# Tuning a helical minibinder against a Fusarium membrane protein

The surface this binder covers is mostly helical and oily, a stretch of aromatic and aliphatic side chains with a few charged residues toward one end. It belongs to an integral membrane protein from Fusarium. The binder is a 70-residue miniprotein that lays two helices against it.

Target sequence: MASGLFSNVSPWHIPAMFIGTAFTLGGLLPLRAPDRAMREYGLPEGIVRSEPAQLAFGIYGTRVAAYGVALWTFYLRGEYHVVDTLMSLLLLWGASDCWICIKAGVPRTAAWRFVSSIMIGGYGYLGLTAKGSL

Starting binder: QSFFQRSFKAFPKLFELALEAEDDKAVPARAAGAFVEFQLRQFLRVWNGEDPDEEEAEEELERLLRAARQ

Here is the predicted structure of the unmutated complex.
Amino acid sequence: MASGLFSNVSPWHIPAMFIGTAFTLGGLLPLRAPDRAMREYGLPEGIVRSEPAQLAFGIYGTRVAAYGVALWTFYLRGEYHVVDTLMSLLLLWGASDCWICIKAGVPRTAAWRFVSSIMIGGYGYLGLTAKGSL
Amino acid sequence: QSFFQRSFKAFPKLFELALEAEDDKAVPARAAGAFVEFQLRQFLRVWNGEDPDEEEAEEELERLLRAARQ
Repeated sequence: MASGLFSNVSPWHIPAMFIGTAFTLGGLLPLRAPDRAMREYGLPEGIVRSEPAQLAFGIYGTRVAAYGVALWTFYLRGEYHVVDTLMSLLLLWGASDCWICIKAGVPRTAAWRFVSSIMIGGYGYLGLTAKGSL
Repeated sequence: QSFFQRSFKAFPKLFELALEAEDDKAVPARAAGAFVEFQLRQFLRVWNGEDPDEEEAEEELERLLRAARQ
């Protein structure tokens, strides 16, 4: 049945594949170019240029990559409810990232984190990856 | 414009293509593959220190989606 996993791709699986890929790849970028990755996240230049912050961001990035790998792993196993649960965690991370970005003085970044986390986390909260497999 | 924002903006086109495939069930898989390839190519440009232009990225996405449609 492993060879049939890609023959069962539903349009409703695509958000999970997008997020899984984006987090897996994007989480690795801080290991190569921490300053570029921090700018892409939307952090202010005072933080971006800080070497201690760059090191911490690299550690953070590997956790993001592990989350992306977990999404792909459970998707390929066909455990779509697990995928939706993992995506729903973005509701929590979106709220916390928004708060932190406001405190860091980057309210535009905070807004992007809030909106994207509601769209993606809400998708998972509603169980749409699993329902799309029916 | 960040890697994530480019991918997020590209998503509606991908979803629309996948829904068009109601009568060809192979199209969603090809569309998903094209989108993952797009994400990988955009990521590798950033990884290598490039700063891809938004118009170039949109043209690349359209090529990949067109190929997935066959």

Every structure here is predicted, and each change in binding reflects how a model judges the variant's interface, not a measurement. Mutations are always in the binder, and each variant is built from and compared with the best design so far.

## 1. Proline 28 to lysine

Changing proline 28 to lysine leaves the design about as likely to bind, by the model. The proline, in the binder's second helix, rests on the target's Val9 and Pro11. Lysine only grazes Val9, and the binder's Ala29 loses that residue too, so these contacts seem to matter little. The starting design stays.

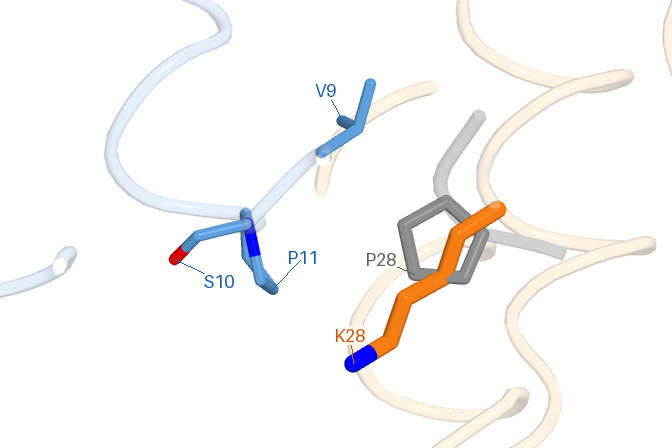
Proline 28 to lysine beside target Val9, Ser10 and Pro11, with the old side chain in gray, the new one in orange and the target's residues in blue. These views use one predicted model apiece and draw its polar contacts as dashes; a bond that most other predictions lack is treated as absent in the text.

## 2. Alanine 29 to valine

Next door, alanine 29 to valine makes no real difference to predicted binding. The larger side chain keeps target Val9 but gives up Phe6, while the binder's Phe35 picks up target Ile14. The trade may simply be even, and alanine stays.

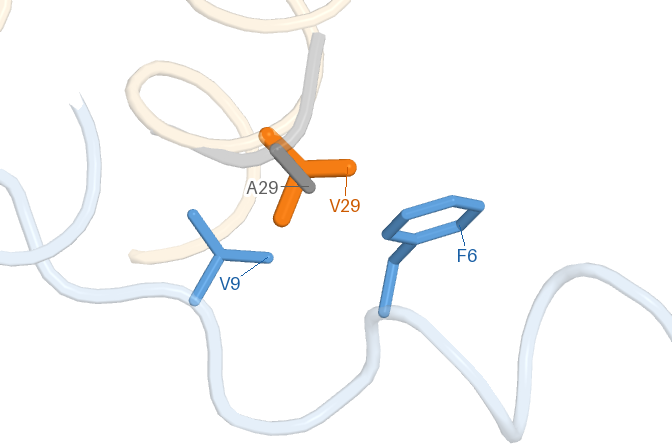
Alanine 29 to valine, with target Phe6 and Val9.

## 3. Positions 18, 35 and 50

Together, alanine 18 to histidine, phenylalanine 35 to tyrosine and glutamate 50 to arginine make binding less likely in the model. Originally, the alanine sits on target Pro11, the phenylalanine meets target Phe18, and the glutamate makes a backbone hydrogen bond to target Arg36. Added bulk or charge repulsion could be responsible, but the model cannot place this variant reliably, so its contacts are unknown.

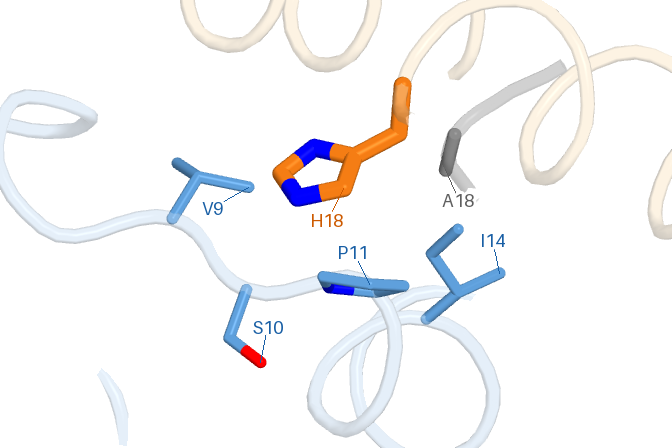
Alanine 18 to histidine, near target Pro11 and Ile14.

## 4. Positions 2, 4 and 15

With serine 2 to alanine, phenylalanine 4 to lysine and phenylalanine 15 to leucine, the model finds the design far less likely to bind. The serine lies against target Glu40, while the two first-helix rings cover target Phe18 and Ala22, and Pro11 and Trp12, respectively. No dependable arrangement emerges for the variant. Removing rings from a hydrophobic face, and replacing one with a charge, is a plausible cause.

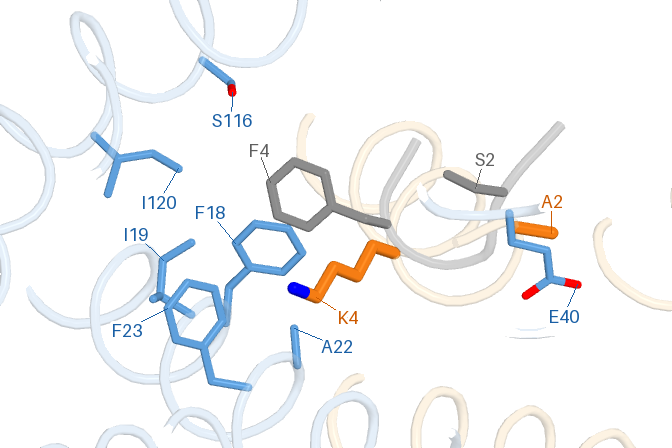
Phenylalanine 4 to lysine and serine 2 to alanine, with target residues including Phe18, Ala22 and Glu40.

## 5. Glycine 33 to alanine

Glycine 33 to alanine makes the design more likely to bind, by the model. Neither residue holds a steady contact with the target, so contacts do not explain the gain. Glycine is flexible and a poor helix former, and alanine may steady the second helix. The mutation is carried forward.

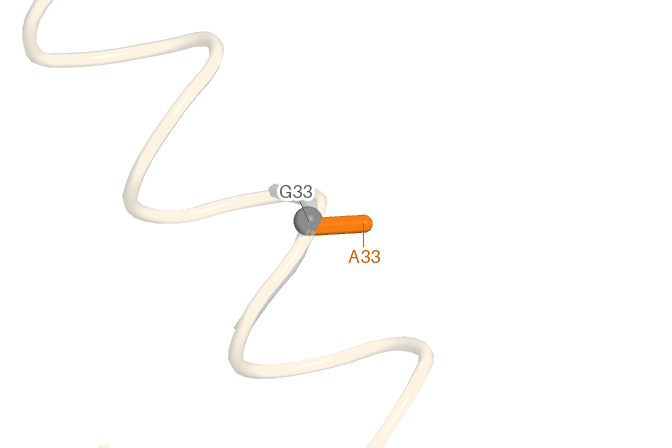
Glycine 33 to alanine, with no target residue near enough to draw.

## 6. Tryptophan 47 to phenylalanine

The predicted chance of binding falls with tryptophan 47 to phenylalanine. On the second helix, tryptophan spreads over target Leu28, Leu29 and Arg32, and makes a backbone hydrogen bond to that arginine. Phenylalanine retains only the packing against Arg32, and the binder's Pro28 loses target Val9. The smaller ring probably cannot span this patch, and tryptophan stays.

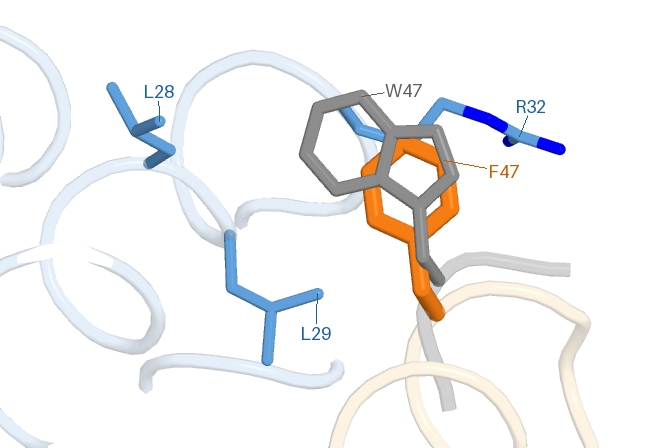
Tryptophan 47 to phenylalanine, with target Leu28, Leu29 and Arg32.

## 7. Positions 7, 11 and 14

This variant combines serine 7 to glutamine, phenylalanine 11 to alanine and leucine 14 to phenylalanine, and is far more likely to bind according to the model. All three lie in the first helix. Glutamine keeps serine's contact with target Phe18. Position 11 moves from target Ile14 and Pro15 to Phe18, and the new ring at 14 brushes target Ile14, where leucine had no steady partner.

Elsewhere, the binder's Phe35 gains target Ile14, while its Phe3 and Leu40 lose their packing on target Ala22 and Leu25. Moving bulk along the helix may let the binder settle differently, though no single mutation can be credited. All three are carried forward.

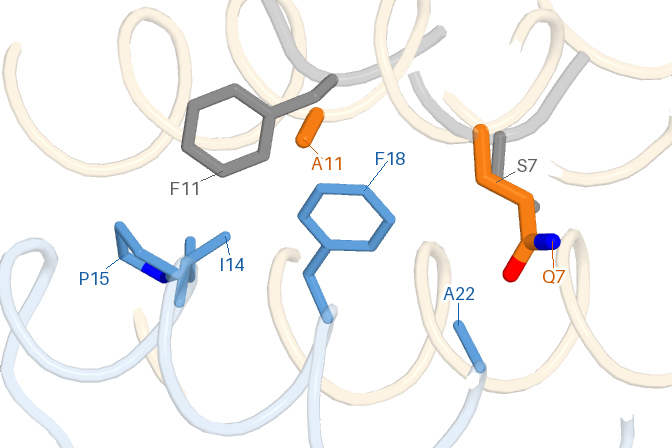
Phenylalanine 11 to alanine and serine 7 to glutamine, near target Ile14, Pro15 and Phe18.

## 8. Positions 32, 39 and 43

Alanine 32 to leucine, glutamine 39 to asparagine and phenylalanine 43 to glutamine sharply lower the modelled likelihood of binding. In the best design so far, these second-helix residues meet target Met17, Phe18, Thr21 and Leu25, with the binder's Gln39 hydrogen bonding to the backbone of target Phe18. The variant's placement is too uncertain to read. Leucine may crowd its site, asparagine may fall short of the hydrogen bond, and glutamine may suit target Leu25 poorly.

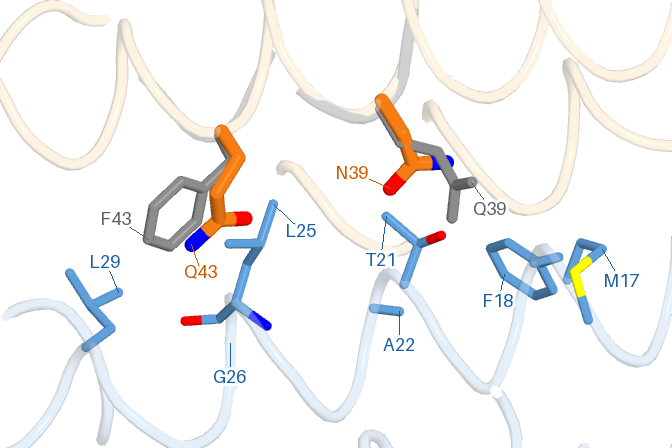
Glutamine 39 to asparagine and phenylalanine 43 to glutamine, near target Phe18, Thr21 and Leu25.

## 9. Phenylalanine 3 to leucine

Mutating phenylalanine 3 to leucine raises the predicted chance of binding. Both residues, at the start of the first helix, make the same backbone hydrogen bond to target Glu40, so the contacts offer no explanation. A smaller, nonaromatic side chain may be easier to accommodate here. Leucine joins the best design so far.

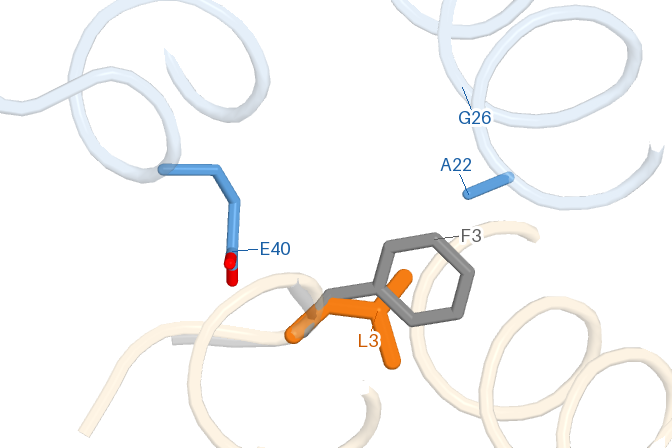
Phenylalanine 3 to leucine, with target Ala22, Gly26 and Glu40.

## 10. Positions 8, 35 and 52

After phenylalanine 8 to arginine, phenylalanine 35 to histidine and proline 52 to leucine, binding is far less likely by the model. The binder's Phe8 nestles among target Phe18, Trp112, Ser116, Met119 and Ile120. Arginine swaps that largely hydrophobic packing for a hydrogen bond to Ser116, probably a poor exchange.

Histidine keeps target Phe18 but loses Ile14, and position 52 still only skims target Arg36. The binder's Asp51 also loses its salt bridge to that arginine, so several losses could contribute.

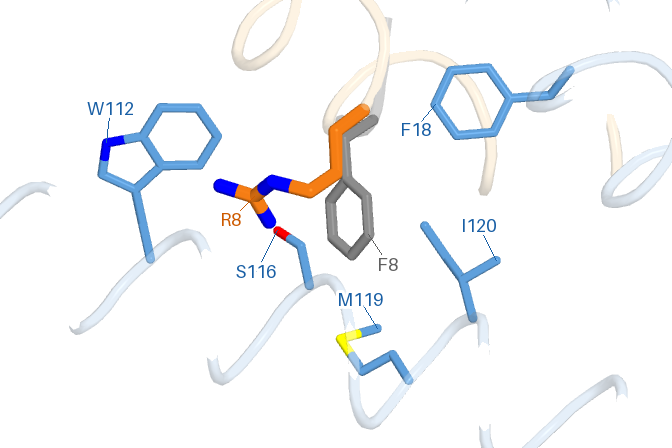
Phenylalanine 8 to arginine, among target Phe18, Trp112, Ser116, Met119 and Ile120.

## 11. Positions 3, 4 and 51

Leucine 3 to phenylalanine, phenylalanine 4 to aspartate and aspartate 51 to tyrosine give a design the model considers less likely to bind. The first mutation undoes variant 9. Aspartate at 4 forms a salt bridge with target Arg113 but abandons Phe18, Ile19, Ala22 and Trp112. Tyrosine replaces the salt bridge to target Arg36 with packing, and the binder's Glu50 loses its backbone hydrogen bond there. The new charge pair apparently cannot make up for all this.

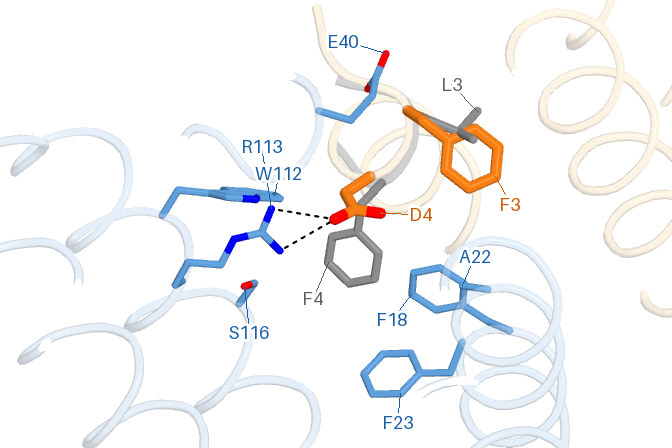
Phenylalanine 4 to aspartate and leucine 3 to phenylalanine, near target Phe18, Glu40, Trp112 and Arg113.

## 12. Positions 8, 11 and 51

Combining phenylalanine 8 to threonine, alanine 11 to proline and aspartate 51 to methionine makes predicted binding much less likely. Threonine reaches only target Trp112, and methionine loses the salt bridge to target Arg36 without finding a lasting partner. Proline still touches target Phe18, but it lacks a backbone amide hydrogen and may distort the first helix.

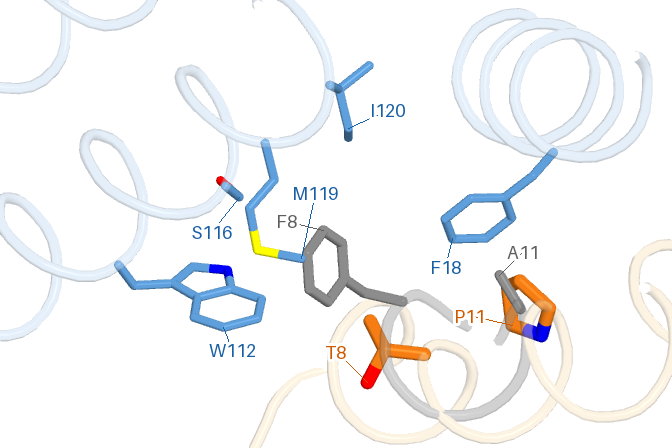
Phenylalanine 8 to threonine and alanine 11 to proline, near target Phe18, Trp112 and Met119.

## 13. Alanine 33 to serine

With alanine 33 to serine, the model's view of binding hardly moves. Neither side chain settles against the target. Serine usually favors helices less than alanine does, so the benefit here may come mainly from avoiding glycine's flexibility. Alanine stays.

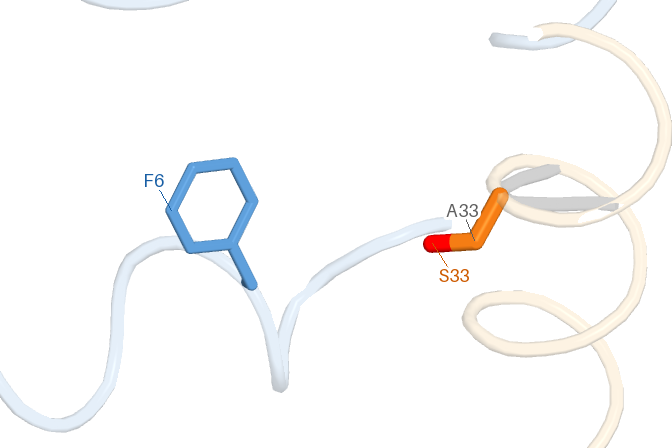
Alanine 33 to serine, with target Phe6.

## 14. Positions 8, 33 and 36

Phenylalanine 8 to methionine, alanine 33 to methionine and valine 36 to phenylalanine leave the predicted chance of binding about level. Long, flexible and nonpolar, methionine at 8 reaches the same target residues as the ring it replaces. Methionine at 33 finds target Phe6, position 36 switches from target Trp72 to Thr21, and the binder's Phe4 gains target Ile120. Gains and losses could be cancelling, and none of the mutations is kept.

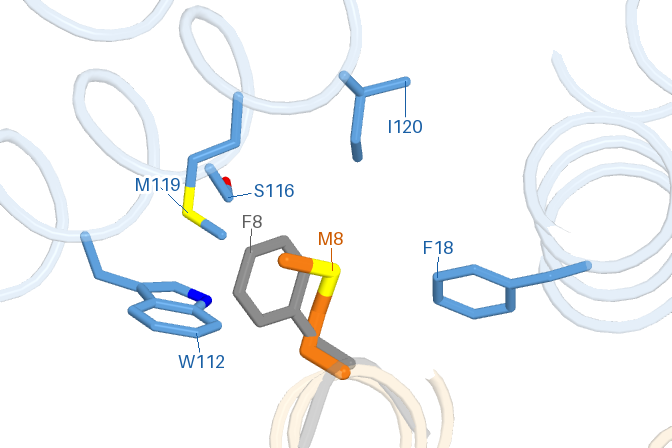
Phenylalanine 8 to methionine, among target Phe18, Trp112, Ser116, Met119 and Ile120.

## 15. Alanine 32 to glutamate

Alanine 32 to glutamate makes the design less likely to bind, by the model. Alanine touches target Met17. Glutamate keeps that contact, adds target Val9 and Tyr75, and hydrogen bonds to the tyrosine. The cost of pulling a charge out of water into mostly nonpolar surroundings probably outweighs the extra contacts.

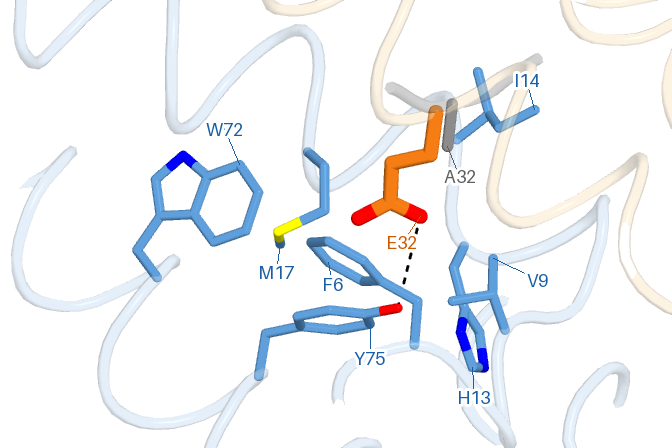
Alanine 32 to glutamate, with target residues including Val9, Met17 and Tyr75.

## 16. Positions 19, 35 and 46

A variant carrying leucine 19 to lysine, phenylalanine 35 to leucine and valine 46 to isoleucine is about equally likely to bind in the model. Lysine still lies on target Pro11, perhaps through its hydrocarbon stem. Leucine holds target Phe18 but not Ile14, and isoleucine preserves valine's contacts with target Leu29 and Arg36. Most of the packing survives, which may explain the tie. The best design so far is unchanged.

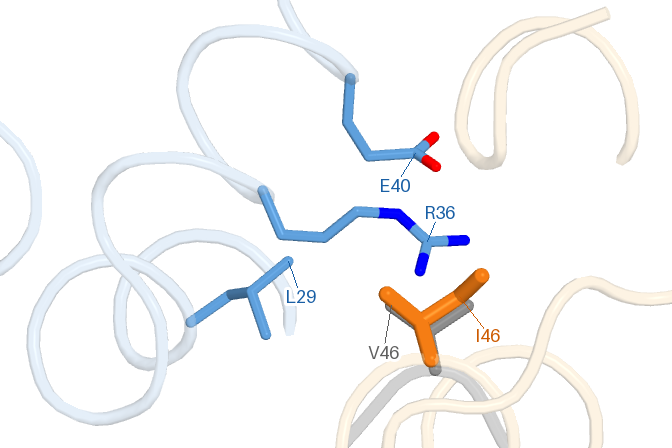
Valine 46 to isoleucine, with target Leu29, Arg36 and Glu40.

## 17. Leucine 3 to tyrosine

Changing leucine 3 to tyrosine lowers the modelled likelihood of binding. Tyrosine keeps the backbone hydrogen bond to target Glu40 and also leans against that residue, but the binder's Phe4 loses target Ile19. Both rings tried at position 3 trail leucine, suggesting that aromatic bulk fits less well here.

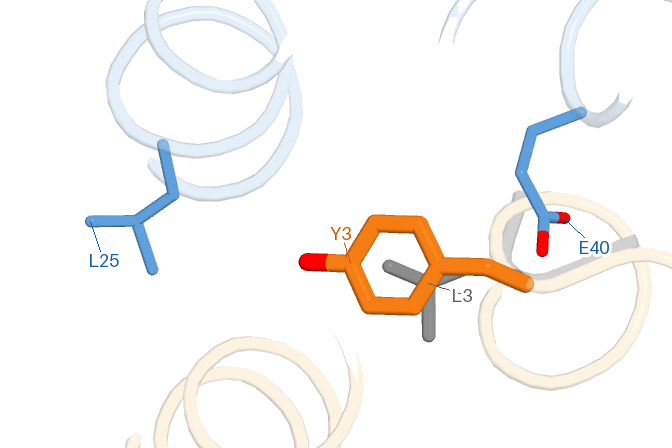
Leucine 3 to tyrosine, with target Leu25 and Glu40.

## 18. Phenylalanine 8 to isoleucine

On its own, phenylalanine 8 to isoleucine makes binding less likely, by the model. Isoleucine holds target Phe18 but loses Trp112, Ser116, Met119 and Ile120, and new packing between the binder's Leu3 and target Glu40 does not compensate. Alongside the arginine, threonine and methionine variants, this suggests that the site needs reach as well as hydrophobicity.

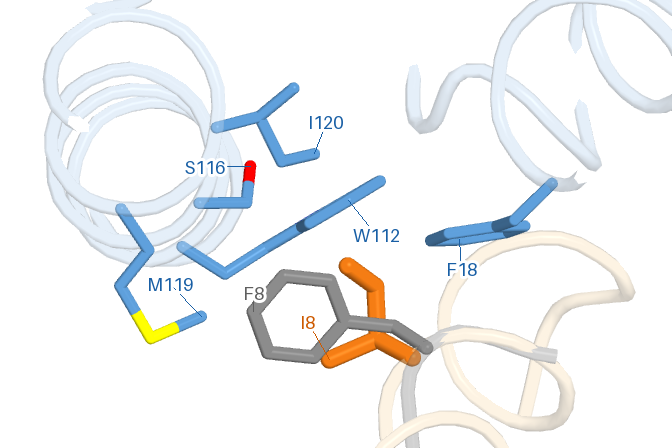
Phenylalanine 8 to isoleucine, among target Phe18, Trp112, Ser116, Met119 and Ile120.

## 19. Positions 3, 14 and 40

With leucine 3 to phenylalanine, phenylalanine 14 to leucine and leucine 40 to glycine, the predicted chance of binding drops steeply. The contacts explain little. Position 3 keeps its backbone bond to target Glu40, and positions 14 and 40 still just graze target Ile14 and Leu25, although the binder's Phe35 loses target Ile14. Undoing variant 9 probably contributes, and glycine may loosen the second helix.

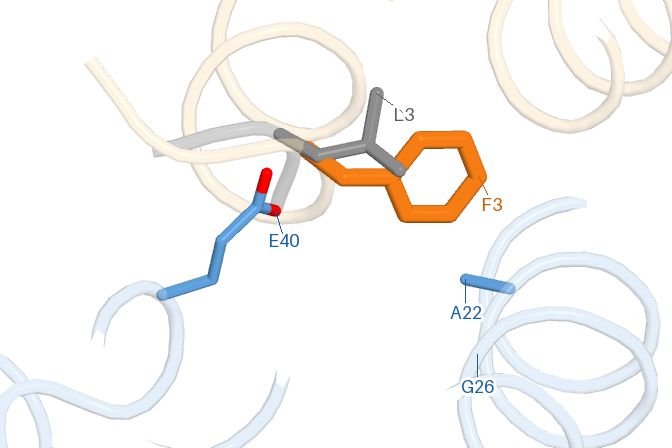
Leucine 3 to phenylalanine, with target Ala22, Gly26 and Glu40.

## What this target wants from a binder

The best design overall is variant 9, which the model finds far more likely to bind than the start. It carries phenylalanine 3 to leucine, serine 7 to glutamine, phenylalanine 11 to alanine, leucine 14 to phenylalanine and glycine 33 to alanine, and its interface is predicted with confidence.

Final binder: QSLFQRQFKAAPKFFELALEAEDDKAVPARAAAAFVEFQLRQFLRVWNGEDPDEEEAEEELERLLRAARQ

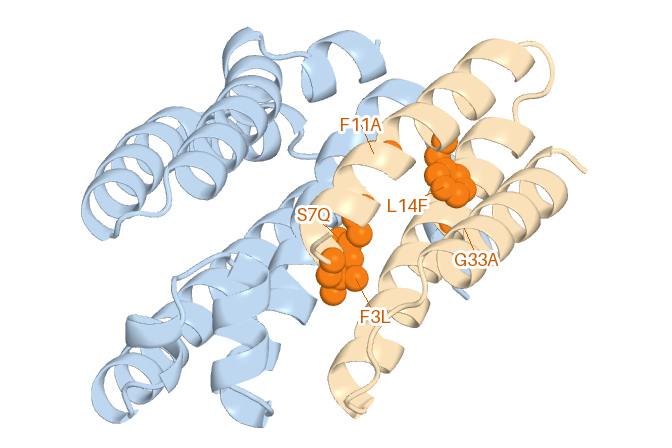
The whole final complex, with the target in pale blue, the binder in pale orange and side chains that differ from the start as orange spheres.

The predictions favor hydrophobic cover around the target's Phe18. Binder position 8 needs a nonpolar side chain long enough to reach target Met119 and Ile120, either phenylalanine or possibly methionine. Position 47 prefers tryptophan's broad ring over target Leu28, Leu29 and Arg32. Combined mutations suggest, less directly, keeping the binder's aromatic Phe4, Phe15 and Phe43, its hydrogen-bonding Gln39, and Asp51 opposite target Arg36.

Around those anchors, the model favors leucine at binder position 3, a small uncharged residue at 32, and Gln7, Ala11 and Phe14 as a set. Positions 28 and 29 tolerate the changes tried, as do 19, 35 and 46 in one combination. The predictions argue against aromatic rings at 3, short branched side chains at 8, charges at 4, 8 or 32, and glycine or proline in the middle of a helix.